# Side-chain replacements in a nanobody against an ArsR-type domain

A phenylalanine on a helix near the target's C terminus sits at the middle of the site, with six side chains of the starting nanobody (VHH) gathered around it. The target is a bacterial HTH arsR-type domain-containing protein, possibly represented here by a single domain.

Target sequence: MIHKALSNKTRSDIMTWLKHPEDHFDEKPYLDQGLSFRTGICVGDIQAKSGLAQSVISSYLLTMQKAGLLESERIGKWTYYRRNEKQIKAFADYVQHQL

Starting nanobody: QVQLQESGGGLVMTGGSLRLSCAVSGRTLDIFAIAWFRQAPGKEREFVSGMIWFGGITYSADSVKDRFTISRDKTKNTVYLQMNSLKPEDTAVYYCAALEFVVDSSGRRVLEVAYWGQGTQVTVSS

Predicted structure:
Amino acid sequence: MIHKALSNKTRSDIMTWLKHPEDHFDEKPYLDQGLSFRTGICVGDIQAKSGLAQSVISSYLLTMQKAGLLESERIGKWTYYRRNEKQIKAFADYVQHQL
Amino acid sequence: QVQLQESGGGLVMTGGSLRLSCAVSGRTLDIFAIAWFRQAPGKEREFVSGMIWFGGITYSADSVKDRFTISRDKTKNTVYLQMNSLKPEDTAVYYCAALEFVVDSSGRRVLEVAYWGQGTQVTVSS
């Protein structure tokens, strides 16, 4: 059903969307709730953009979080995902110390 | 559990180009980044270029950043290193490496090379 190529493409798409969420999502509903794209993008919006089942998207997001690519925050009944900028910086720092 | 297989090395003249490939197989769920390292005879292994596994974020050593480009085939688990304007000092064995976060003995998450490829020889002749 789900195979490696679809999984790779979808997870790459998620990273792309979360890099510049203003190009992919509408911020107004977030601002109306006192949030912003700095909080992250809710699972529902990610799922809607992907066109895949919510259980599939939730599994991908959890896997990416465990790998250190994403972090999440639960606010009310919704979970928001964003790029893990601390760990991305850790890669930059790792490279700098190896050079 | 993760296997890395480099290919594309060889002999090339100064000013030439090569494209290295790193085929990544096995359990890739924990991979954070893929990087290329190189080791010239009698020297320490040094970082060349790397990228976040699913992101477009890349870093390259200053000595190569204008000449080498790392990229990834999104439909495959293959990472490329496009090497242009090659110089004799680029002669080395090039290694592909998979980086993962691991928990050290003090409980901190640290980024480390979890897997190395076998290497592919690049020789740049005058």

All structures and outcomes are predictions from computer-built interfaces, not measurements. Numbering is sequential along each chain, without an antibody numbering scheme. Each design is compared with the parent sequence, meaning the best one so far.

## 1. Phe32Ile

In terms of binding the target, Phe32Ile presumably makes the nanobody inferior to the parent sequence. In CDR1, Phe32 rests against target Gly68, Leu69, Gln87, Ile88 and Phe91, whereas the isoleucine variant cannot be placed reliably. A shorter, branched side chain probably cannot span this patch as a flat ring does. Phe32 stays.

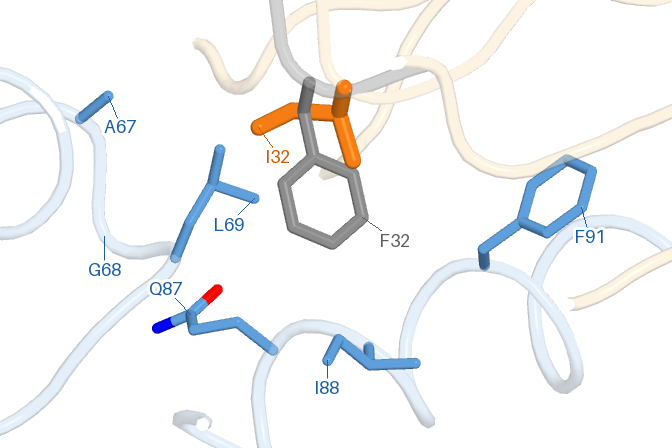
Phe32Ile near target Leu69, Ile88 and Phe91, with the old side chain gray, the new one orange and target residues blue. Throughout, dashed lines are the polar contacts of just the one model drawn; a bond that most other predictions lack is treated as absent in the text.

## 2. Gly56Asp

For the Gly56Asp variant, the predicted strength of binding grows. Gly56 in CDR2 has no consistent target contact, while aspartate forms a salt bridge with target Lys19. Binder Arg109 also gains a hydrogen bond to the backbone of target Lys66. Pairing opposite charges at a previously unused position plausibly helps, and Asp56 is carried forward.

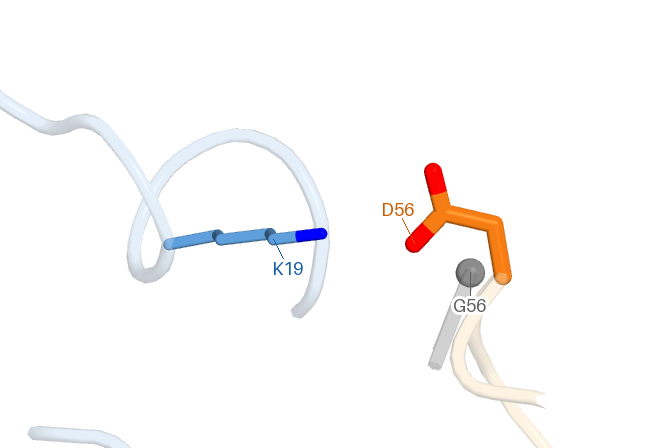
Gly56Asp with target Lys19.

## 3. Ala33Trp

With Ala33Trp introduced, the modelled affinity for the target falls sharply. The methyl group of Ala33 in CDR1 lies against target Phe91, and with tryptophan no dependable binding arrangement emerges. The bulky indole probably has no room in this closely surrounded spot. Ala33 stays.

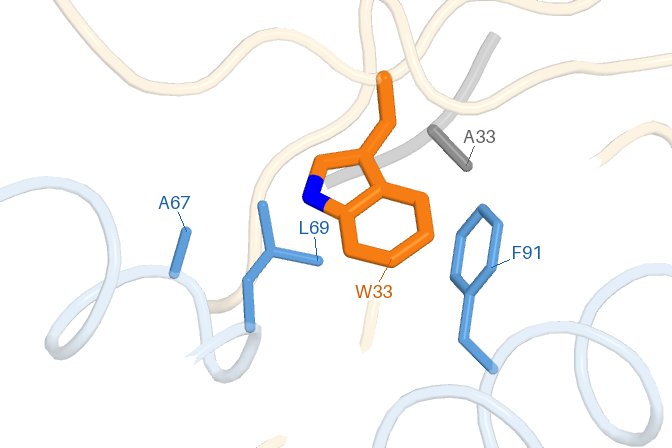
Ala33Trp near target Ala67, Leu69 and Phe91.

## 4. Phe54Tyr

If Phe54Tyr goes ahead, the parent sequence is predicted to be far outperformed as a binder. Phe54 in CDR2 contacts target Asn8, Arg11, Ser12 and Leu69. Tyrosine keeps Arg11 and Leu69, while binder Phe101 loses target Ala90.

These contacts do not explain the gain. A ring with a hydroxyl may suit a partly polar surface, although no new hydrogen bond appears. Tyr54 joins the parent sequence.

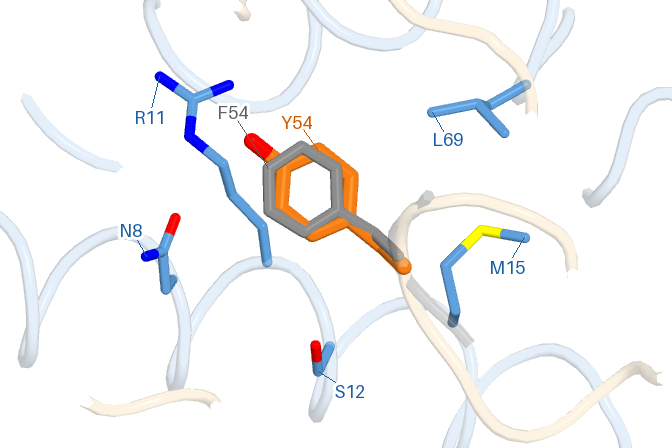
Phe54Tyr among target Asn8, Arg11, Ser12 and Leu69.

## 5. Tyr59Thr/Glu112Lys

For binding to the target, Tyr59Thr/Glu112Lys is predicted to be beneficial. In CDR2, Thr59 preserves the tyrosine's contacts with target Phe91 and Ala92 and adds a hydrogen bond to Gln96. That glutamine also gains a contact with binder Phe47 and a hydrogen bond from the backbone of binder Ser60. Position 112 in CDR3 only grazes target Tyr94 with either charge.

The smaller threonine may let the framework approach Gln96, but the two replacements are not tested separately. Both are carried forward.

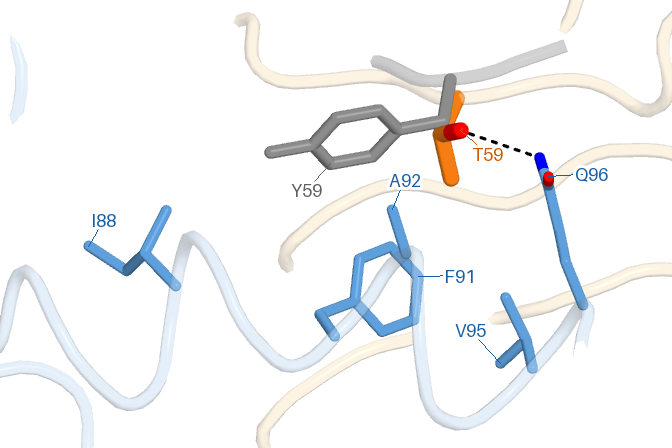
Tyr59Thr near target Phe91, Ala92 and Gln96.

## 6. Ile52Leu

As a binder, the Ile52Leu variant is presumably inferior to the parent sequence. Ile52 in CDR2 touches target Phe91. Leucine reaches Leu69 and Ile88 as well, but binder Ile57 loses its own contact with Ile88. Moving the branch point may disturb a neighbor's fit, offsetting the extra contacts. Ile52 is retained.

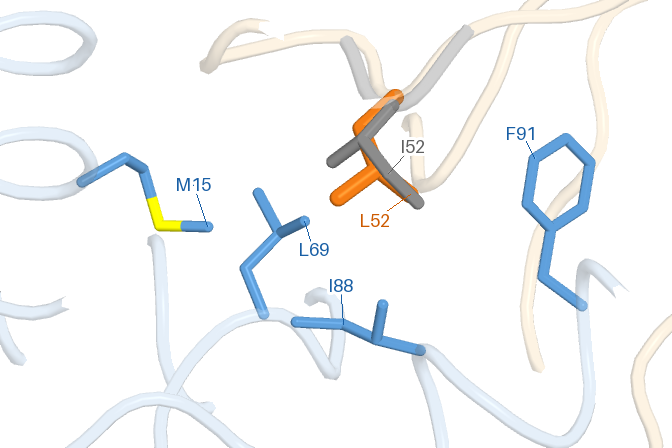
Ile52Leu near target Leu69, Ile88 and Phe91.

## 7. Ile34Met

For the Ile34Met variant, the computed strength of binding persists at about the same level. Ile34 in CDR1 makes no regular target contact, and methionine only brushes target Phe91, while binder Leu111 loses its contact with that ring. The position seems to contribute little directly, and the parent sequence keeps Ile34.

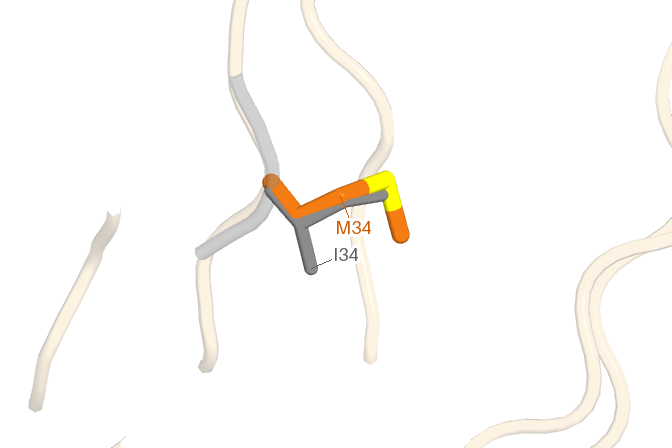
Ile34Met, with no target residue close enough to be drawn.

## 8. Ala33Trp/Arg109Ser

With Ala33Trp/Arg109Ser introduced, the predicted affinity drops steeply. In the parent sequence, Ala33 meets target Phe91 and Arg109 in CDR3 hydrogen-bonds to the backbone of target Lys66. The variant has no trustworthy placement. Tryptophan alone had a similar effect in design 3, so it could account for this result, leaving the serine's effect unknown. Neither is kept.

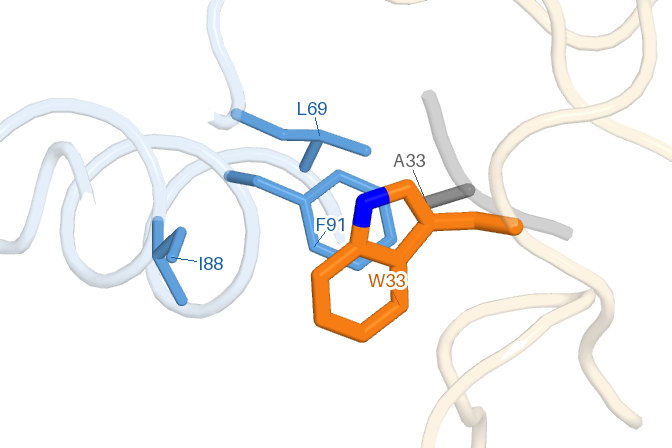
Ala33Trp near target Leu69, Ile88 and Phe91.

## 9. Tyr54His

If Tyr54His goes ahead, the parent sequence is expected to be by far the better binder. Tyr54 lies against target Arg11 and Leu69, but the histidine variant does not settle into a credible complex. Its smaller, more polar ring may cover the leucine and the arginine's hydrocarbon stem too poorly. Tyr54 stays.

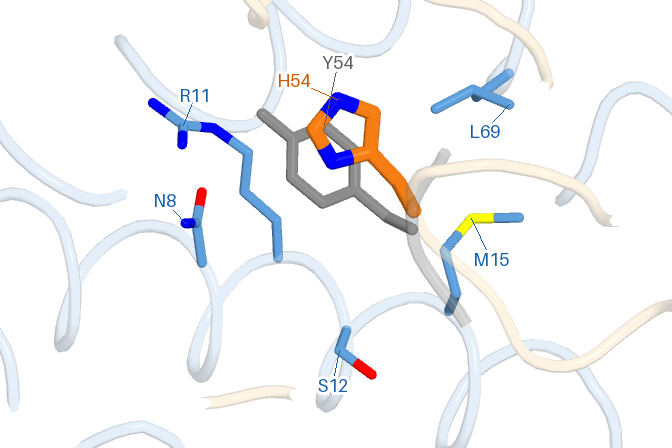
Tyr54His near target Arg11, Ser12 and Leu69.

## 10. Gly55Ser

For binding to the target, Gly55Ser is roughly neutral in the prediction. The backbone of Gly55 in CDR2 hydrogen-bonds to target Ser12. Serine instead contacts target Met15, and binder Arg72 switches its hydrogen bond from target Asn8 to Ser12.

Binder Val113 gains target Leu99, while binder Phe32 and Thr75 lose target Ile88 and Ala5, respectively. The gains and losses appear to balance, and Gly55 remains.

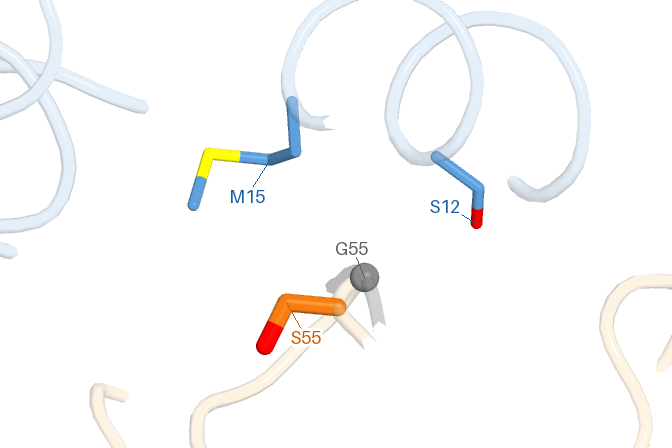
Gly55Ser beside target Ser12 and Met15.

## 11. Tyr54Asp

In terms of binding, Tyr54Asp presumably leaves the nanobody far inferior to the parent sequence. Aspartate retains the contacts with target Arg11 and Leu69 and adds a salt bridge to Arg11. Binder Leu29 also gains target Thr63, and binder Lys74 hydrogen-bonds to target Ser12.

The contacts alone do not account for the decline. Losing the broad ring and stripping water from a charge beside Leu69 may cost more than the salt bridge returns. Tyr54 is retained.

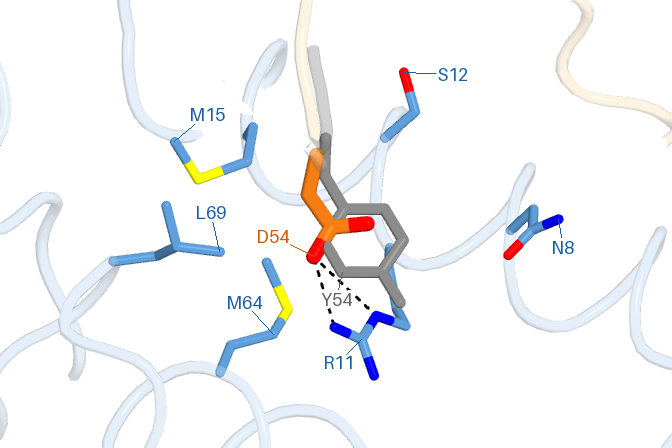
Tyr54Asp near target Arg11, Met15 and Leu69.

## 12. Phe32Met

For the Phe32Met variant, the modelled strength of binding shrinks. Methionine keeps the phenylalanine's contacts with target Leu69, Gln87 and Phe91 but misses Gly68 and Ile88. Binder Thr75 also loses target Ala5. Together with design 1, this suggests that the patch needs the breadth of a ring as well as hydrophobicity. Phe32 stays.

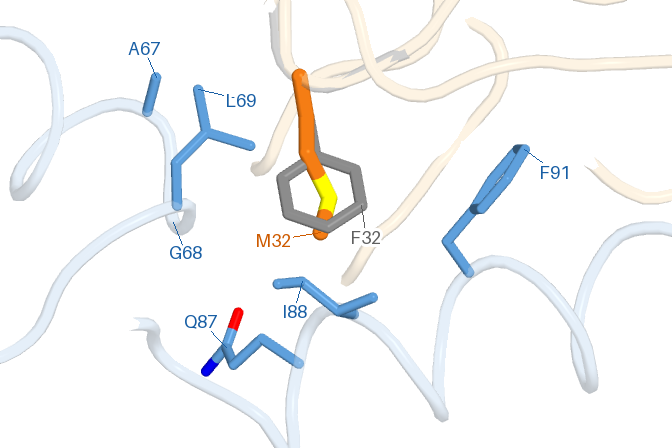
Phe32Met among target Gly68, Leu69, Gln87, Ile88 and Phe91.

## 13. Tyr54Arg/Leu111Ile

With Tyr54Arg/Leu111Ile introduced, the computed affinity falls a long way. In the parent sequence, Tyr54 covers target Arg11 and Leu69, while Leu111 in CDR3 contacts target Phe91 and Tyr94 and hydrogen-bonds to Tyr94 through its backbone. The variant's position on the target is uncertain.

An arginine facing Arg11 could be repelled, but the altered branching at 111 may also matter. Neither replacement is isolated, and neither is kept.

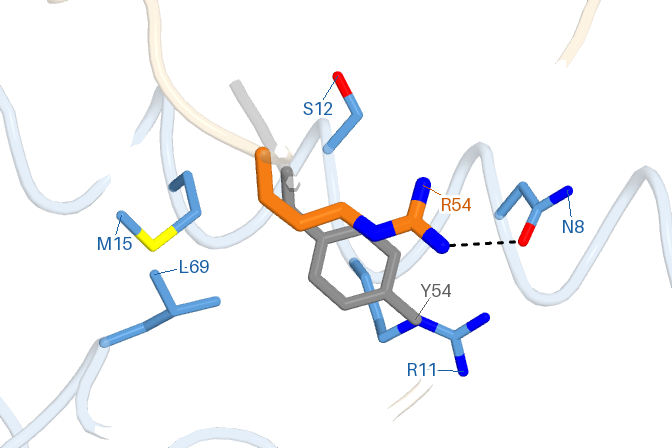
Tyr54Arg near target Asn8, Arg11 and Leu69.

## 14. Ile31Val/Leu111Asn

If Ile31Val/Leu111Asn goes ahead, the parent sequence is predicted to remain the better binder. Position 31 in CDR1 skims target Ala67 and Leu69 with either side chain. Asn111 gives up the leucine's contacts with target Phe91 and Tyr94 for hydrogen bonds to target Gln87 and its backbone. Binder Phe101 gains target Ala67, and binder Arg109 loses its bond to target Lys66.

Uncovering two aromatic rings is a plausible cost, though a contribution from the valine cannot be excluded. Both replacements are dropped.

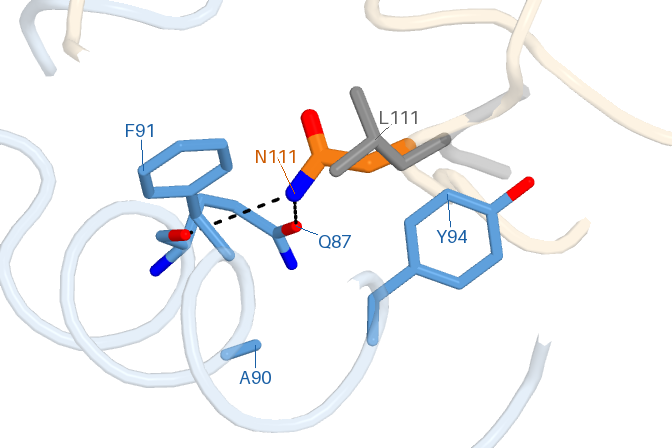
Leu111Asn near target Gln87, Phe91 and Tyr94.

## 15. Gly55Ala

For binding to the target, Gly55Ala is predicted to be strongly detrimental. Alanine loses the glycine's backbone hydrogen bond to target Ser12 and makes only glancing contact with Met15. Binder Tyr54 gains a hydrogen bond to target Asn8, but binder Arg72 loses one, and binder Thr75 loses target Ala5.

Size alone cannot be the reason, since serine is tolerated. The serine variant gains an alternative bond to Ser12 through Arg72, and the lack of that compensation may matter here. Gly55 stays.

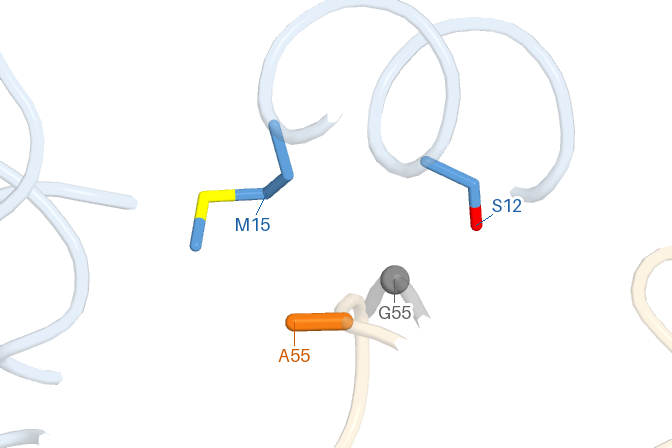
Gly55Ala beside target Ser12 and Met15.

## 16. Leu99Val

In terms of binding, Leu99Val presumably makes the nanobody superior to the parent sequence. At this CDR3 position, both side chains contact target Phe91 and Tyr94. With valine, binder Phe37, Phe101 and Leu111 gain target Val95, Ala67 and Ala90, respectively. The shorter side chain may let its neighbors sit closer while still covering both rings. Val99 is carried forward.

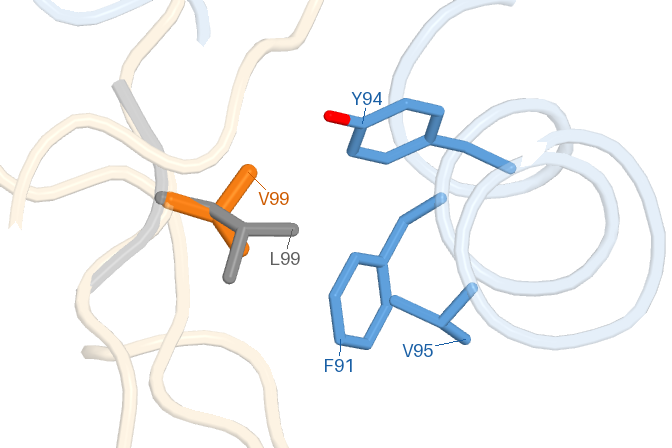
Leu99Val near target Phe91, Tyr94 and Val95.

## 17. Leu29Thr/Ile57Thr

For the Leu29Thr/Ile57Thr variant, the expected strength of binding is largely unchanged. In CDR1, leucine and threonine at 29 both lightly touch target Arg11, Thr63 and Ala67. In CDR2, Thr57 trades the isoleucine's contact with target Ile88 for marginal ones with Lys19, Arg83 and Ile88.

Binder Ile52 picks up Ile88, perhaps compensating. Binder Asp56 regains its salt bridge to Lys19, which had lapsed in the parent sequence, and binder Val113 loses its packing against target Tyr94. Neither threonine is adopted.

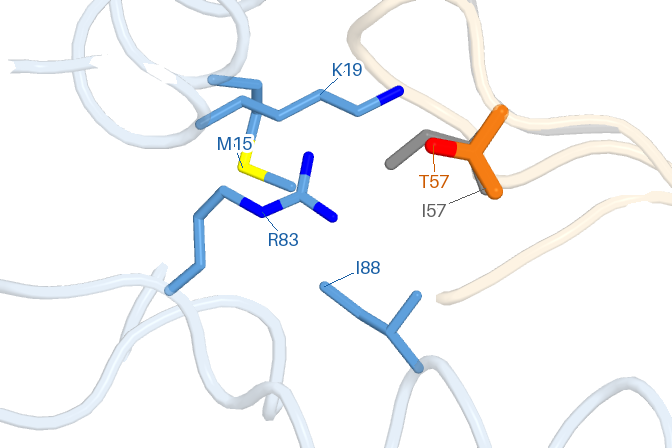
Ile57Thr near target Lys19, Arg83 and Ile88.

## 18. Leu29Asp

With Leu29Asp introduced, the predicted affinity holds about steady. Where leucine grazes target Arg11, Thr63 and Ala67, aspartate forms a salt bridge with Arg11 and rests against Thr63. However, binder Ser60 loses its backbone bond to target Gln96, and binder Val113 loses its packing against target Tyr94. Those losses may cancel a modest gain at the interface's edge. Leu29 stays.

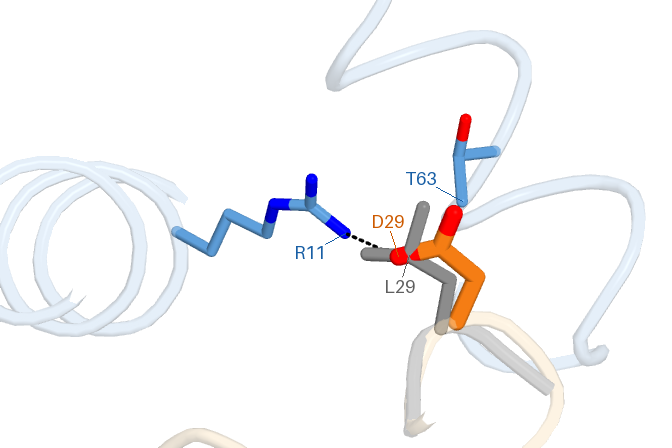
Leu29Asp with target Arg11 and Thr63.

## The resulting nanobody

The best overall is design 16, which carries Phe54Tyr/Gly56Asp/Tyr59Thr/Leu99Val/Glu112Lys. It is predicted to bind far better than the starting nanobody, and its interface is modelled with confidence.

Final sequence: QVQLQESGGGLVMTGGSLRLSCAVSGRTLDIFAIAWFRQAPGKEREFVSGMIWYGDITTSADSVKDRFTISRDKTKNTVYLQMNSLKPEDTAVYYCAAVEFVVDSSGRRVLKVAYWGQGTQVTVSS

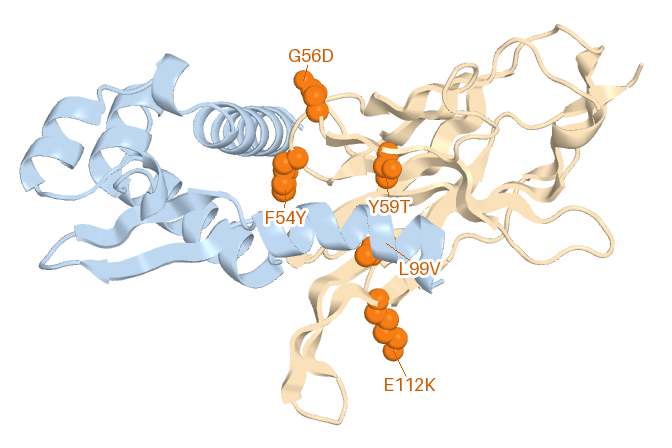
The final complex, with the target pale blue, the binder pale orange and side chains that differ from the start as orange spheres.

## What this target wants

The predictions favor a closely fitted hydrophobic cluster around target Phe91 and its neighbors Leu69, Ile88 and Tyr94. On the binder, that means an aromatic ring at 32, a small alanine at 33, isoleucine at 52, a compact valine at 99 and probably leucine at 111. Framework Phe37 and Phe47 extend the coverage to target Val95.

Against target Arg11 and Leu69, the predictions favor a large, neutral aromatic at binder position 54, with tyrosine the best tried. Glycine at 55 supplies a backbone bond to target Ser12, and serine is tolerated there. Thr59, tested only with Lys112, offers a hydrogen bond to target Gln96. Aspartate at 56 is favored too, although its salt bridge to target Lys19 is absent from the final model.

The predictions argue against tryptophan at 33, isoleucine or methionine at 32, leucine at 52, alanine at 55, and histidine or a charge at 54. Binder positions 29, 34 and 57 appear more forgiving. An added salt bridge or a longer set of contacts does not by itself improve predicted binding, especially when it displaces a well-fitted side chain.